The target was the molybdopterin synthase sulfur carrier subunit from Planctomycetota, possibly a single domain of it, and the binder was a 125-residue nanobody.

Target sequence: MKVRVLFFASVADAAGTRSLDAELGNRATVADLRRKLEKDRPRLAGRLGKCAAAVNTVVVSPARALADGDEVAFLPPVSGGAE

Starting nanobody: DVQLVESGGGLVQPGGSLRLSCAASGRTSSIVATGWFRQAPGKEREFVVAILSGLPAKDAVSLEGRFTISRDNAKNTVYLQINSLRPEDTAVYYCASVVRLDPEGVFTPSGWDYWGQGTLVTVSS

This is the structural model for those sequences.
Amino acid sequence: MKVRVLFFASVADAAGTRSLDAELGNRATVADLRRKLEKDRPRLAGRLGKCAAAVNTVVVSPARALADGDEVAFLPPVSGGAE
Amino acid sequence: DVQLVESGGGLVQPGGSLRLSCAASGRTSSIVATGWFRQAPGKEREFVVAILSGLPAKDAVSLEGRFTISRDNAKNTVYLQINSLRPEDTAVYYCASVVRLDPEGVFTPSGWDYWGQGTLVTVSS
């Protein structure tokens, strides 16, 4: 299957792009996509696990199964201010 | 402050449908996500679904085939469409919003800043 990946803020800088297309096996999850991206792009290693993930704007857990044509966004955490 | 008001709950038969609404007012420009939790009798409040407020708009997205979330930014309103209702869907449904999205906390009640009063959905058995 093929999905579109969106990167934001510092994660886009680490990825070297704001978006890319990724090819995955059938029944791949958000976690599988994260592992593939971190393997393919070493500057992402350890970063995507700290991001919230959304599929077609819906916030999802890493276990969420992906479908062909899905749009997956990785959003780095907004820092919780020092309080 | 942000105020959230849920509506659309009620008594339905199995196999029926409901659309819940969550209207937001106040300082809504700070909200980054809006979502739904539910609490069945004798259970803890559990995460159902959430949608981002910003980013390029997307249409409603189906979850598990029975739950669809959508938003109307012009009305500051988020909808939860529940189809093929079952008795086990009986719960008080709560709308919540958050100004700071925590990737682990978003799935728990403690990760959310503002809450509505809840709307009761009862599915007859």

Numbering runs sequentially along each chain, with no antibody scheme. Nothing here was measured: the structures are models, and every gain or loss in binding is a computed judgment of the interface.

The starting design lay along the target's Asn56–Ser61 loop. In CDR2, Ala50 and Leu52 formed backbone hydrogen bonds with target Val59 and Thr57, while framework residues leaned on target Val58. CDR3 spread over the other side of the site, reaching target Lys50–Ala52, Val59–Ser61, Pro77 and Val78. Each trial was built on, and compared with, the best design so far, called the template.

## Trial 1: R100T and L101E

Both swaps fell in CDR3, where Arg100 had rested against target Val78 and Leu101 against target Ala52. The variant came out far behind in the prediction, with no reliable placement on the target. A carboxylate in place of leucine may have suited this nonpolar patch poorly, though losing the arginine could also have mattered.

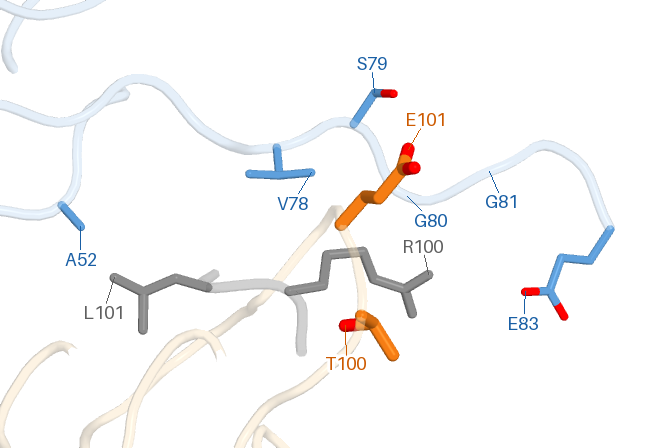
R100T and L101E laid onto the earlier design's pose near target Ala52, Val78 and Ser79, with old side chains gray, new ones orange and target residues blue. Dashes in these pictures mark polar contacts in a single prediction; the text follows the consensus of the predictions, so the two can differ.

## Trial 2: I51E and L55V

In CDR2, Ile51 had touched target Thr57, and Leu55 had reached target Phe8. The prediction put this pair behind the template, and the binding position became uncertain. Both swaps reduced hydrophobic surface and one added charge, so either could have loosened the loop's hold.

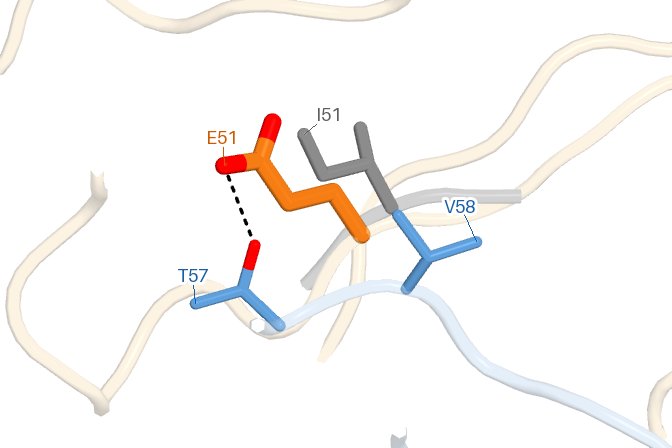
I51E beside target Thr57 and Val58.

## Trial 3: A57G

The nanobody's Ala57, in CDR2, had made no lasting contact with the target. With glycine there, the design came out ahead in the prediction and became the template. Gly57 only grazed target Thr57 and Glu71, but neighboring Lys58 gained a hydrogen bond from its backbone to target Thr57, while Pro103 left target Ala52. Glycine's backbone freedom may have let CDR2 settle more comfortably.

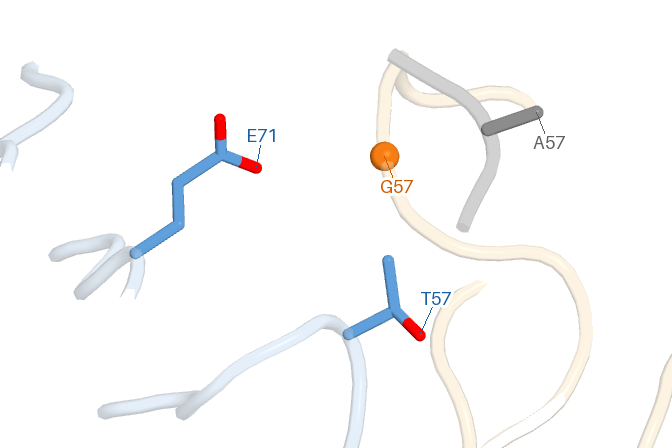
A57G near target Thr57 and Glu71, with the old binder laid onto the new pose.

## Trial 4: V32Y and L52Y

Val32 in CDR1 had lacked a steady contact. Leu52 in CDR2 had lain against target Ala54, Thr57 and Leu75, with its backbone bonded to Thr57. The two tyrosines moved the design ahead in the prediction, and both were carried forward.

Tyr32 covered target Pro76 through Ser79 and hydrogen-bonded to the Pro76 backbone. Tyr52 kept the leucine's contacts and added target Phe8 and Ala73. Elsewhere, framework Ser62 bonded to the backbone of target Asn56, and Glu64 met target Val58 and formed a salt bridge with target Arg64. The nanobody's Leu55 and Lys58 lost their contacts. The rings probably covered nonpolar surface beyond the reach of the smaller side chains, though this trial could not divide the credit.

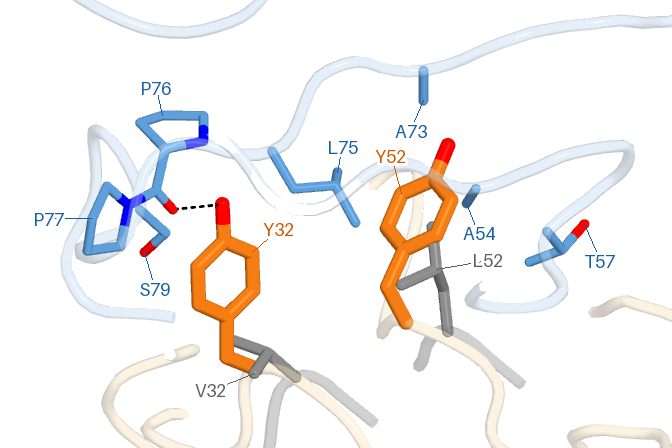
V32Y and L52Y against target Ala54, Thr57, Ala73, Leu75, Pro76, Pro77 and Ser79.

## Trial 5: V98T and L101I

In CDR3, Val98 had made no regular contact, while Leu101 had touched target Ala52 and Leu75 and shared a backbone hydrogen bond with target Pro77. This variant came out ahead in the prediction and took over as the template. Thr98 stayed off the target, and Ile101 kept Leu75 and the backbone bond but gave up Ala52. The contacts did not explain the gain.

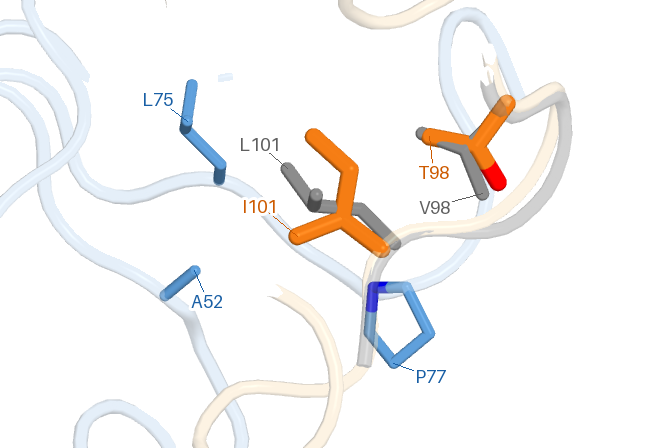
L101I and V98T, with target Ala52, Leu75 and Pro77.

## Trial 6: K58R and V99T

Lys58 in CDR2 no longer held the target, and Val99 in CDR3 only brushed target Pro77. Despite their conservative look, these swaps fell far behind in the prediction. Arg58 hydrogen-bonded to target Asn56, Thr57 and Gly69, Thr99 made no steady contact, and Ile101 picked up target Ala52. The contacts offered no clear cause, and the added hydrogen bonds did not translate into a better prediction.

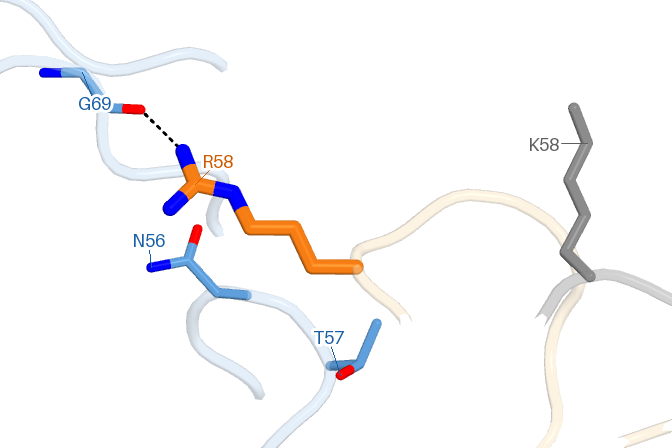
K58R near target Asn56, Thr57 and Gly69, with the old binder laid onto the new pose.

## Trial 7: L55V

The nanobody's Leu55 had been clear of the target since the tyrosines arrived. Valine came out about level in the prediction, so the template kept leucine. Val55 was equally detached, which probably explains why the shorter side chain mattered little in this pose.

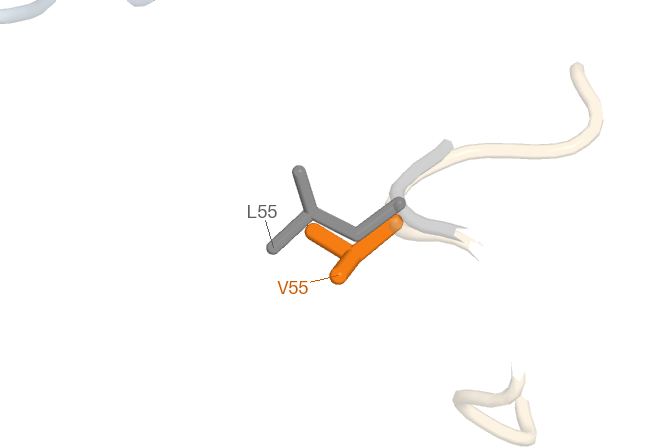
L55V, with no target residue close enough to be drawn.

## Trial 8: Y32I and Y52I

The nanobody's Tyr32 had spanned target Leu75 through Ser79, and Tyr52 had covered target Phe8, Ala54, Thr57, Ala73 and Leu75. The isoleucine pair landed far behind in the prediction. Ile32 lost hold of the target, while Ile52 kept the backbone bond to Thr57 and touched only Val59 and Leu75. The nanobody's Leu55 moved onto target Thr57 and Ala73, and Ile101 traded target Leu75 and its Pro77 bond for Ala52. Hydrophobicity apparently could not replace the rings' reach and shape.

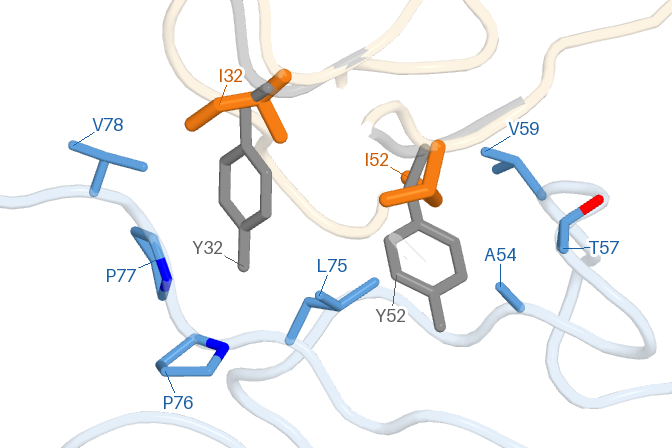
Y32I and Y52I near target Ala54, Thr57, Val59 and Leu75 through Val78.

## Trial 9: Y52L

This swap restored the original leucine in CDR2, removing the ring that had stretched from target Thr57 to Phe8. It came out behind in the prediction. Leu52 retained target Ala54, Thr57, Leu75 and the backbone bond but missed Phe8 and Ala73, and the nanobody's Ile101 lost target Leu75. As a single swap, it showed that Tyr52 contributed in its own right, probably by filling the hydrophobic patch more fully.

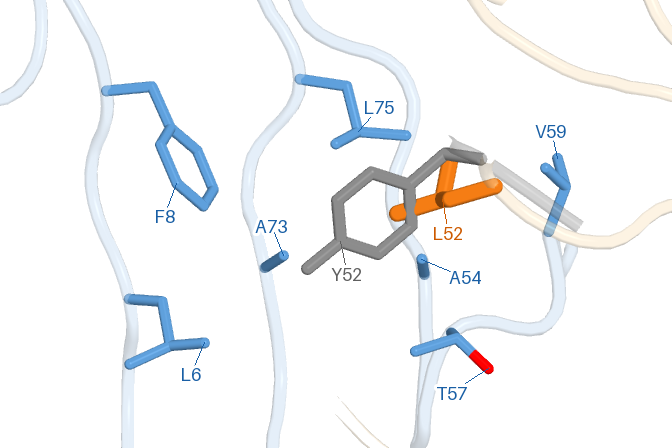
Y52L among target Leu6, Phe8, Ala54, Thr57, Val59, Ala73 and Leu75.

## Trial 10: Y32S and P103V

Tyr32 in CDR1 had covered the target's Pro76–Ser79 loop, and Pro103 in CDR3 had sat against target Lys50 and Cys51. The prediction placed the variant far behind the template. Ser32 merely grazed target Val78, and Ile101 lost its backbone bond to target Pro77. Val103 kept the proline's partners and added target Ala52. The missing ring was the more visible loss, but removing proline may also have made CDR3 less rigid.

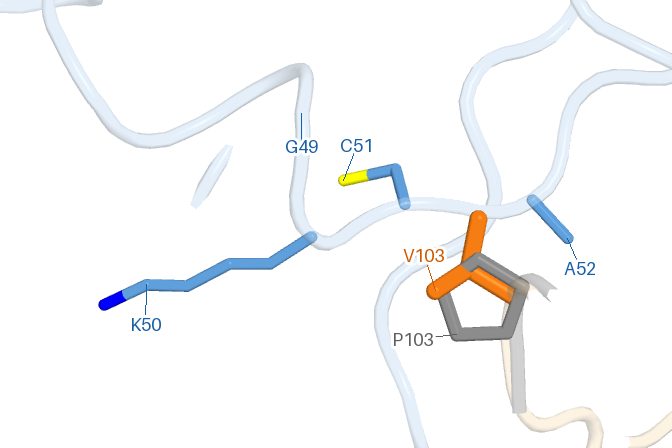
P103V beside target Gly49, Lys50, Cys51 and Ala52.

## Trial 11: P103F and F107W

These swaps enlarged CDR3 at Pro103, which had touched target Lys50 and Cys51, and at Phe107, which had lain along target Val59, Val60 and Ser61. The design ended far behind in the prediction and found no dependable pose. One or both rings may have been too bulky, or the loop may have needed proline to keep its shape.

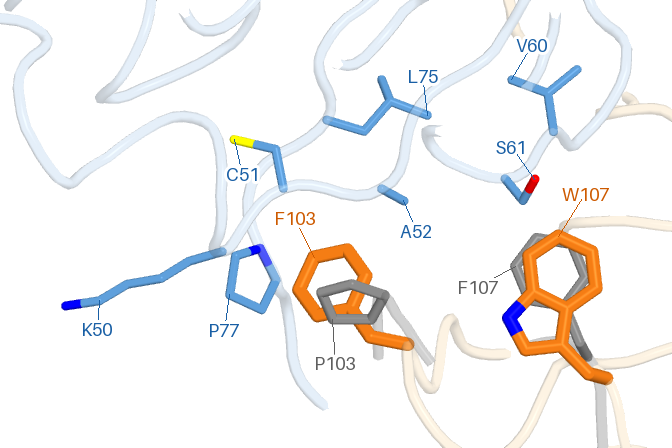
P103F and F107W near target Lys50, Cys51, Ala52, Val60 and Ser61.

## Trial 12: Y32Q and Y52R

Long polar side chains replaced the nanobody's Tyr32, which had lain over target Leu75–Ser79, and Tyr52, which had reached target Phe8 and Ala73. In the prediction, the result was far behind. Gln32 found no stable partner. Arg52 kept the backbone bond and touched only target Thr57 and Leu75, while Ile101 again exchanged target Leu75 and Pro77 for Ala52. Flexible polar chains seemed poor substitutes for flat rings on this largely nonpolar surface.

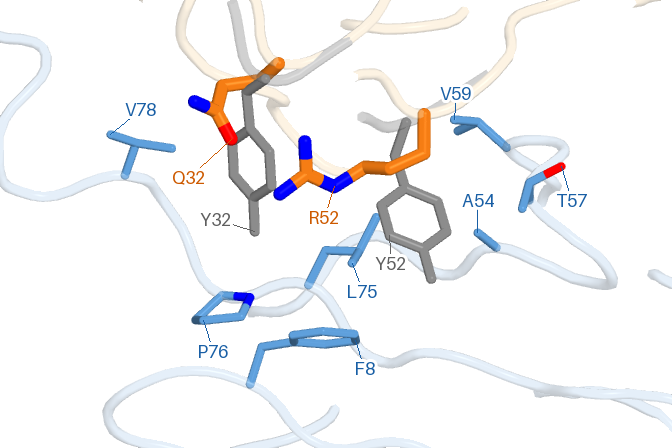
Y32Q and Y52R near target Phe8, Ala54, Thr57, Val59, Leu75, Pro76 and Val78.

## Trial 13: A50P and I101L

Ala50 in CDR2 had touched target Val59 and paired with its backbone. Ile101 in CDR3 had touched target Leu75 and bonded to Pro77. This combination dropped far behind in the prediction, with no trustworthy pose. Leu101 had been accommodated in earlier templates, so proline was the likelier cause: it lacks an amide hydrogen and constrains the backbone, which could have broken the pairing with Val59.

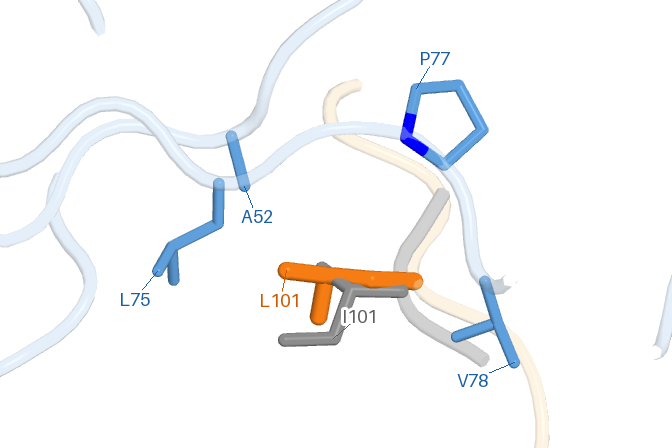
I101L near target Ala52, Leu75, Pro77 and Val78.

## Trial 14: Y32Q and Y52E

The nanobody's Tyr32, from the target's Pro76 loop, again became glutamine, and Tyr52, from the patch around target Ala54 and Leu75, became glutamate. The variant came out far behind in the prediction. Gln32 only skimmed target Val78, Glu52 kept nothing but its backbone bond to target Thr57, and Ile101 shifted from target Leu75 and Pro77 to Ala52. Neither charge at position 52 appeared to suit the patch, although both had been tested with Tyr32 missing.

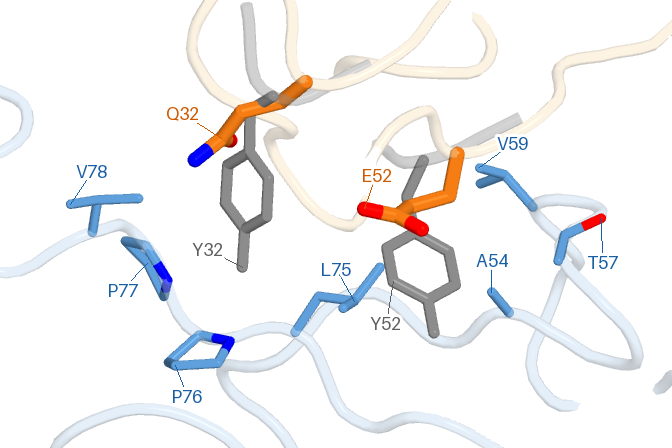
Y32Q and Y52E near target Ala54, Thr57, Val59 and Leu75 through Val78.

## Trial 15: F107N

Phe107 in CDR3 had rested along target Val59, Val60 and Ser61. This swap alone sent the design far behind in the prediction. Asn107 made no lasting contact, and a new touch between Ile101 and target Ala52 did not compensate. The small polar amide presumably left bare the valine-rich surface that the ring had covered.

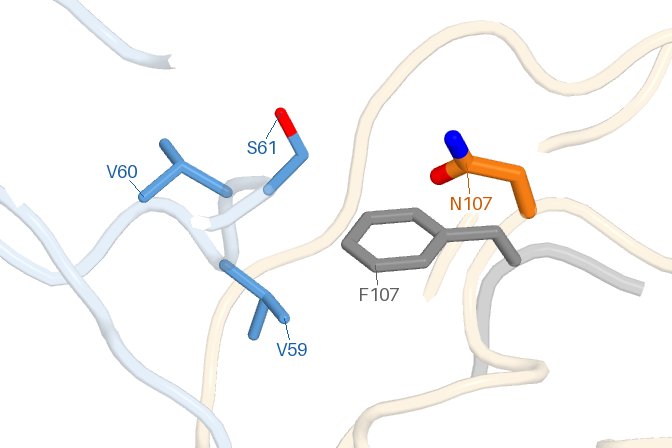
F107N beside target Val59, Val60 and Ser61.

## Trial 16: I51T and I101L

Ile51 in CDR2 had leaned on target Thr57, and Ile101 in CDR3 had held target Leu75 and Pro77. The pair finished behind the template in the prediction. Thr51 hydrogen-bonded to both the side chain and backbone of target Thr57, while Leu101 kept the isoleucine's contacts and added target Ala52. The polar bonds may not have repaid the lost hydrophobic contact, or isoleucine may have shaped CDR3 better. The trial could not separate these possibilities.

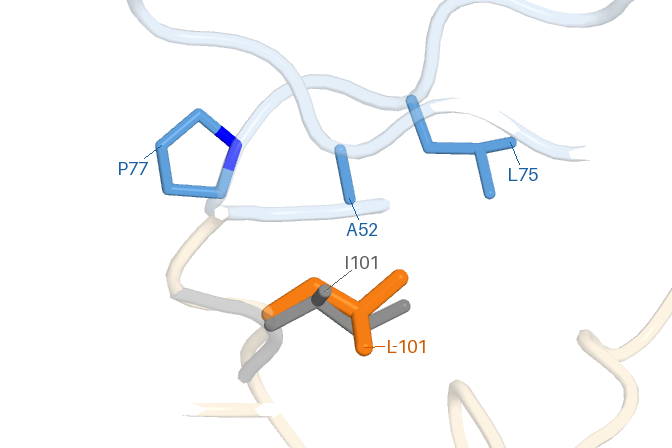
I101L beside target Ala52, Leu75 and Pro77.

## Trial 17: Y32M and R100I

Tyr32 in CDR1 had covered target Leu75–Ser79, whereas Arg100 in CDR3 had only lightly touched target Pro77 and Val78. The prediction left this variant far behind. Ile100 sat more firmly on those two residues, but Met32 made no steady contact, and Ile101 lost its bond to target Pro77 while gaining Ala52. That bond had vanished whenever Tyr32 was replaced, suggesting that the ring helped keep CDR3 aligned with the target loop.

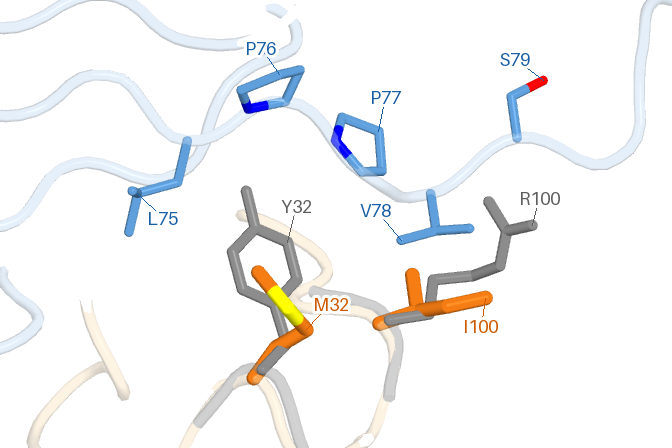
Y32M and R100I along target Leu75 through Ser79.

## The final design and what the target wants

The best design was the template from trial 5, carrying V32Y, L52Y, A57G, V98T and L101I. It came out far ahead of the start in the prediction, with a confidently modelled interface.

Final nanobody: DVQLVESGGGLVQPGGSLRLSCAASGRTSSIYATGWFRQAPGKEREFVVAIYSGLPGKDAVSLEGRFTISRDNAKNTVYLQINSLRPEDTAVYYCASTVRIDPEGVFTPSGWDYWGQGTLVTVSS

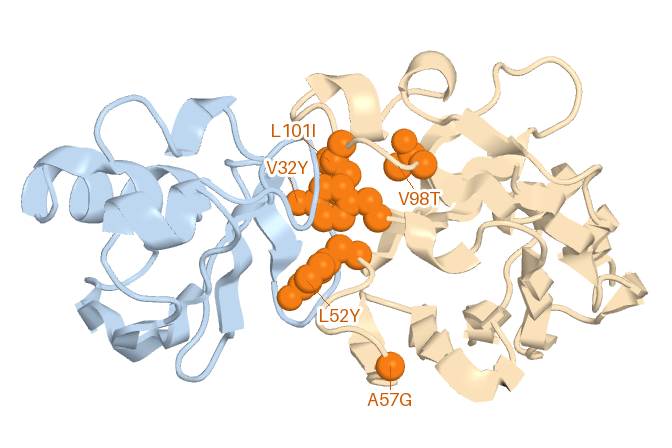
The final complex, with the target pale blue, the binder pale orange and side chains that differ from the start shown as orange spheres.

The predictions favored aromatic cover of the target's nonpolar patches. The clearest cases, each isolated by a single swap, were the nanobody's Tyr52 against target Phe8, Ala54, Ala73 and Leu75, and Phe107 along target Val59–Ser61. Tyr32 over target Leu75–Ser79 also appeared important, although it was never changed alone.

Backbone hydrogen bonds from the nanobody's Ala50, Tyr52 and Ile101 to target Val59, Thr57 and Pro77 held the loops in register. Around them, the favored design had isoleucines at 51 and 101, a flexible glycine at 57 and a compact proline at 103. Val106 lay against target Val59, and framework Ser62 and Glu64 supplied polar contacts to target Asn56 and Arg64, though these were not tested. Position 55 tolerated valine once it was clear of the target.

The predictions disfavored smaller or polar replacements for the three rings. With less certainty, because the swaps came in pairs, they also argued against proline at 50, glutamate at 51 or 101, and added bulk at 103 and 107 together. Extra hydrogen bonds or contact with target Ala52 did not by themselves signal a better design.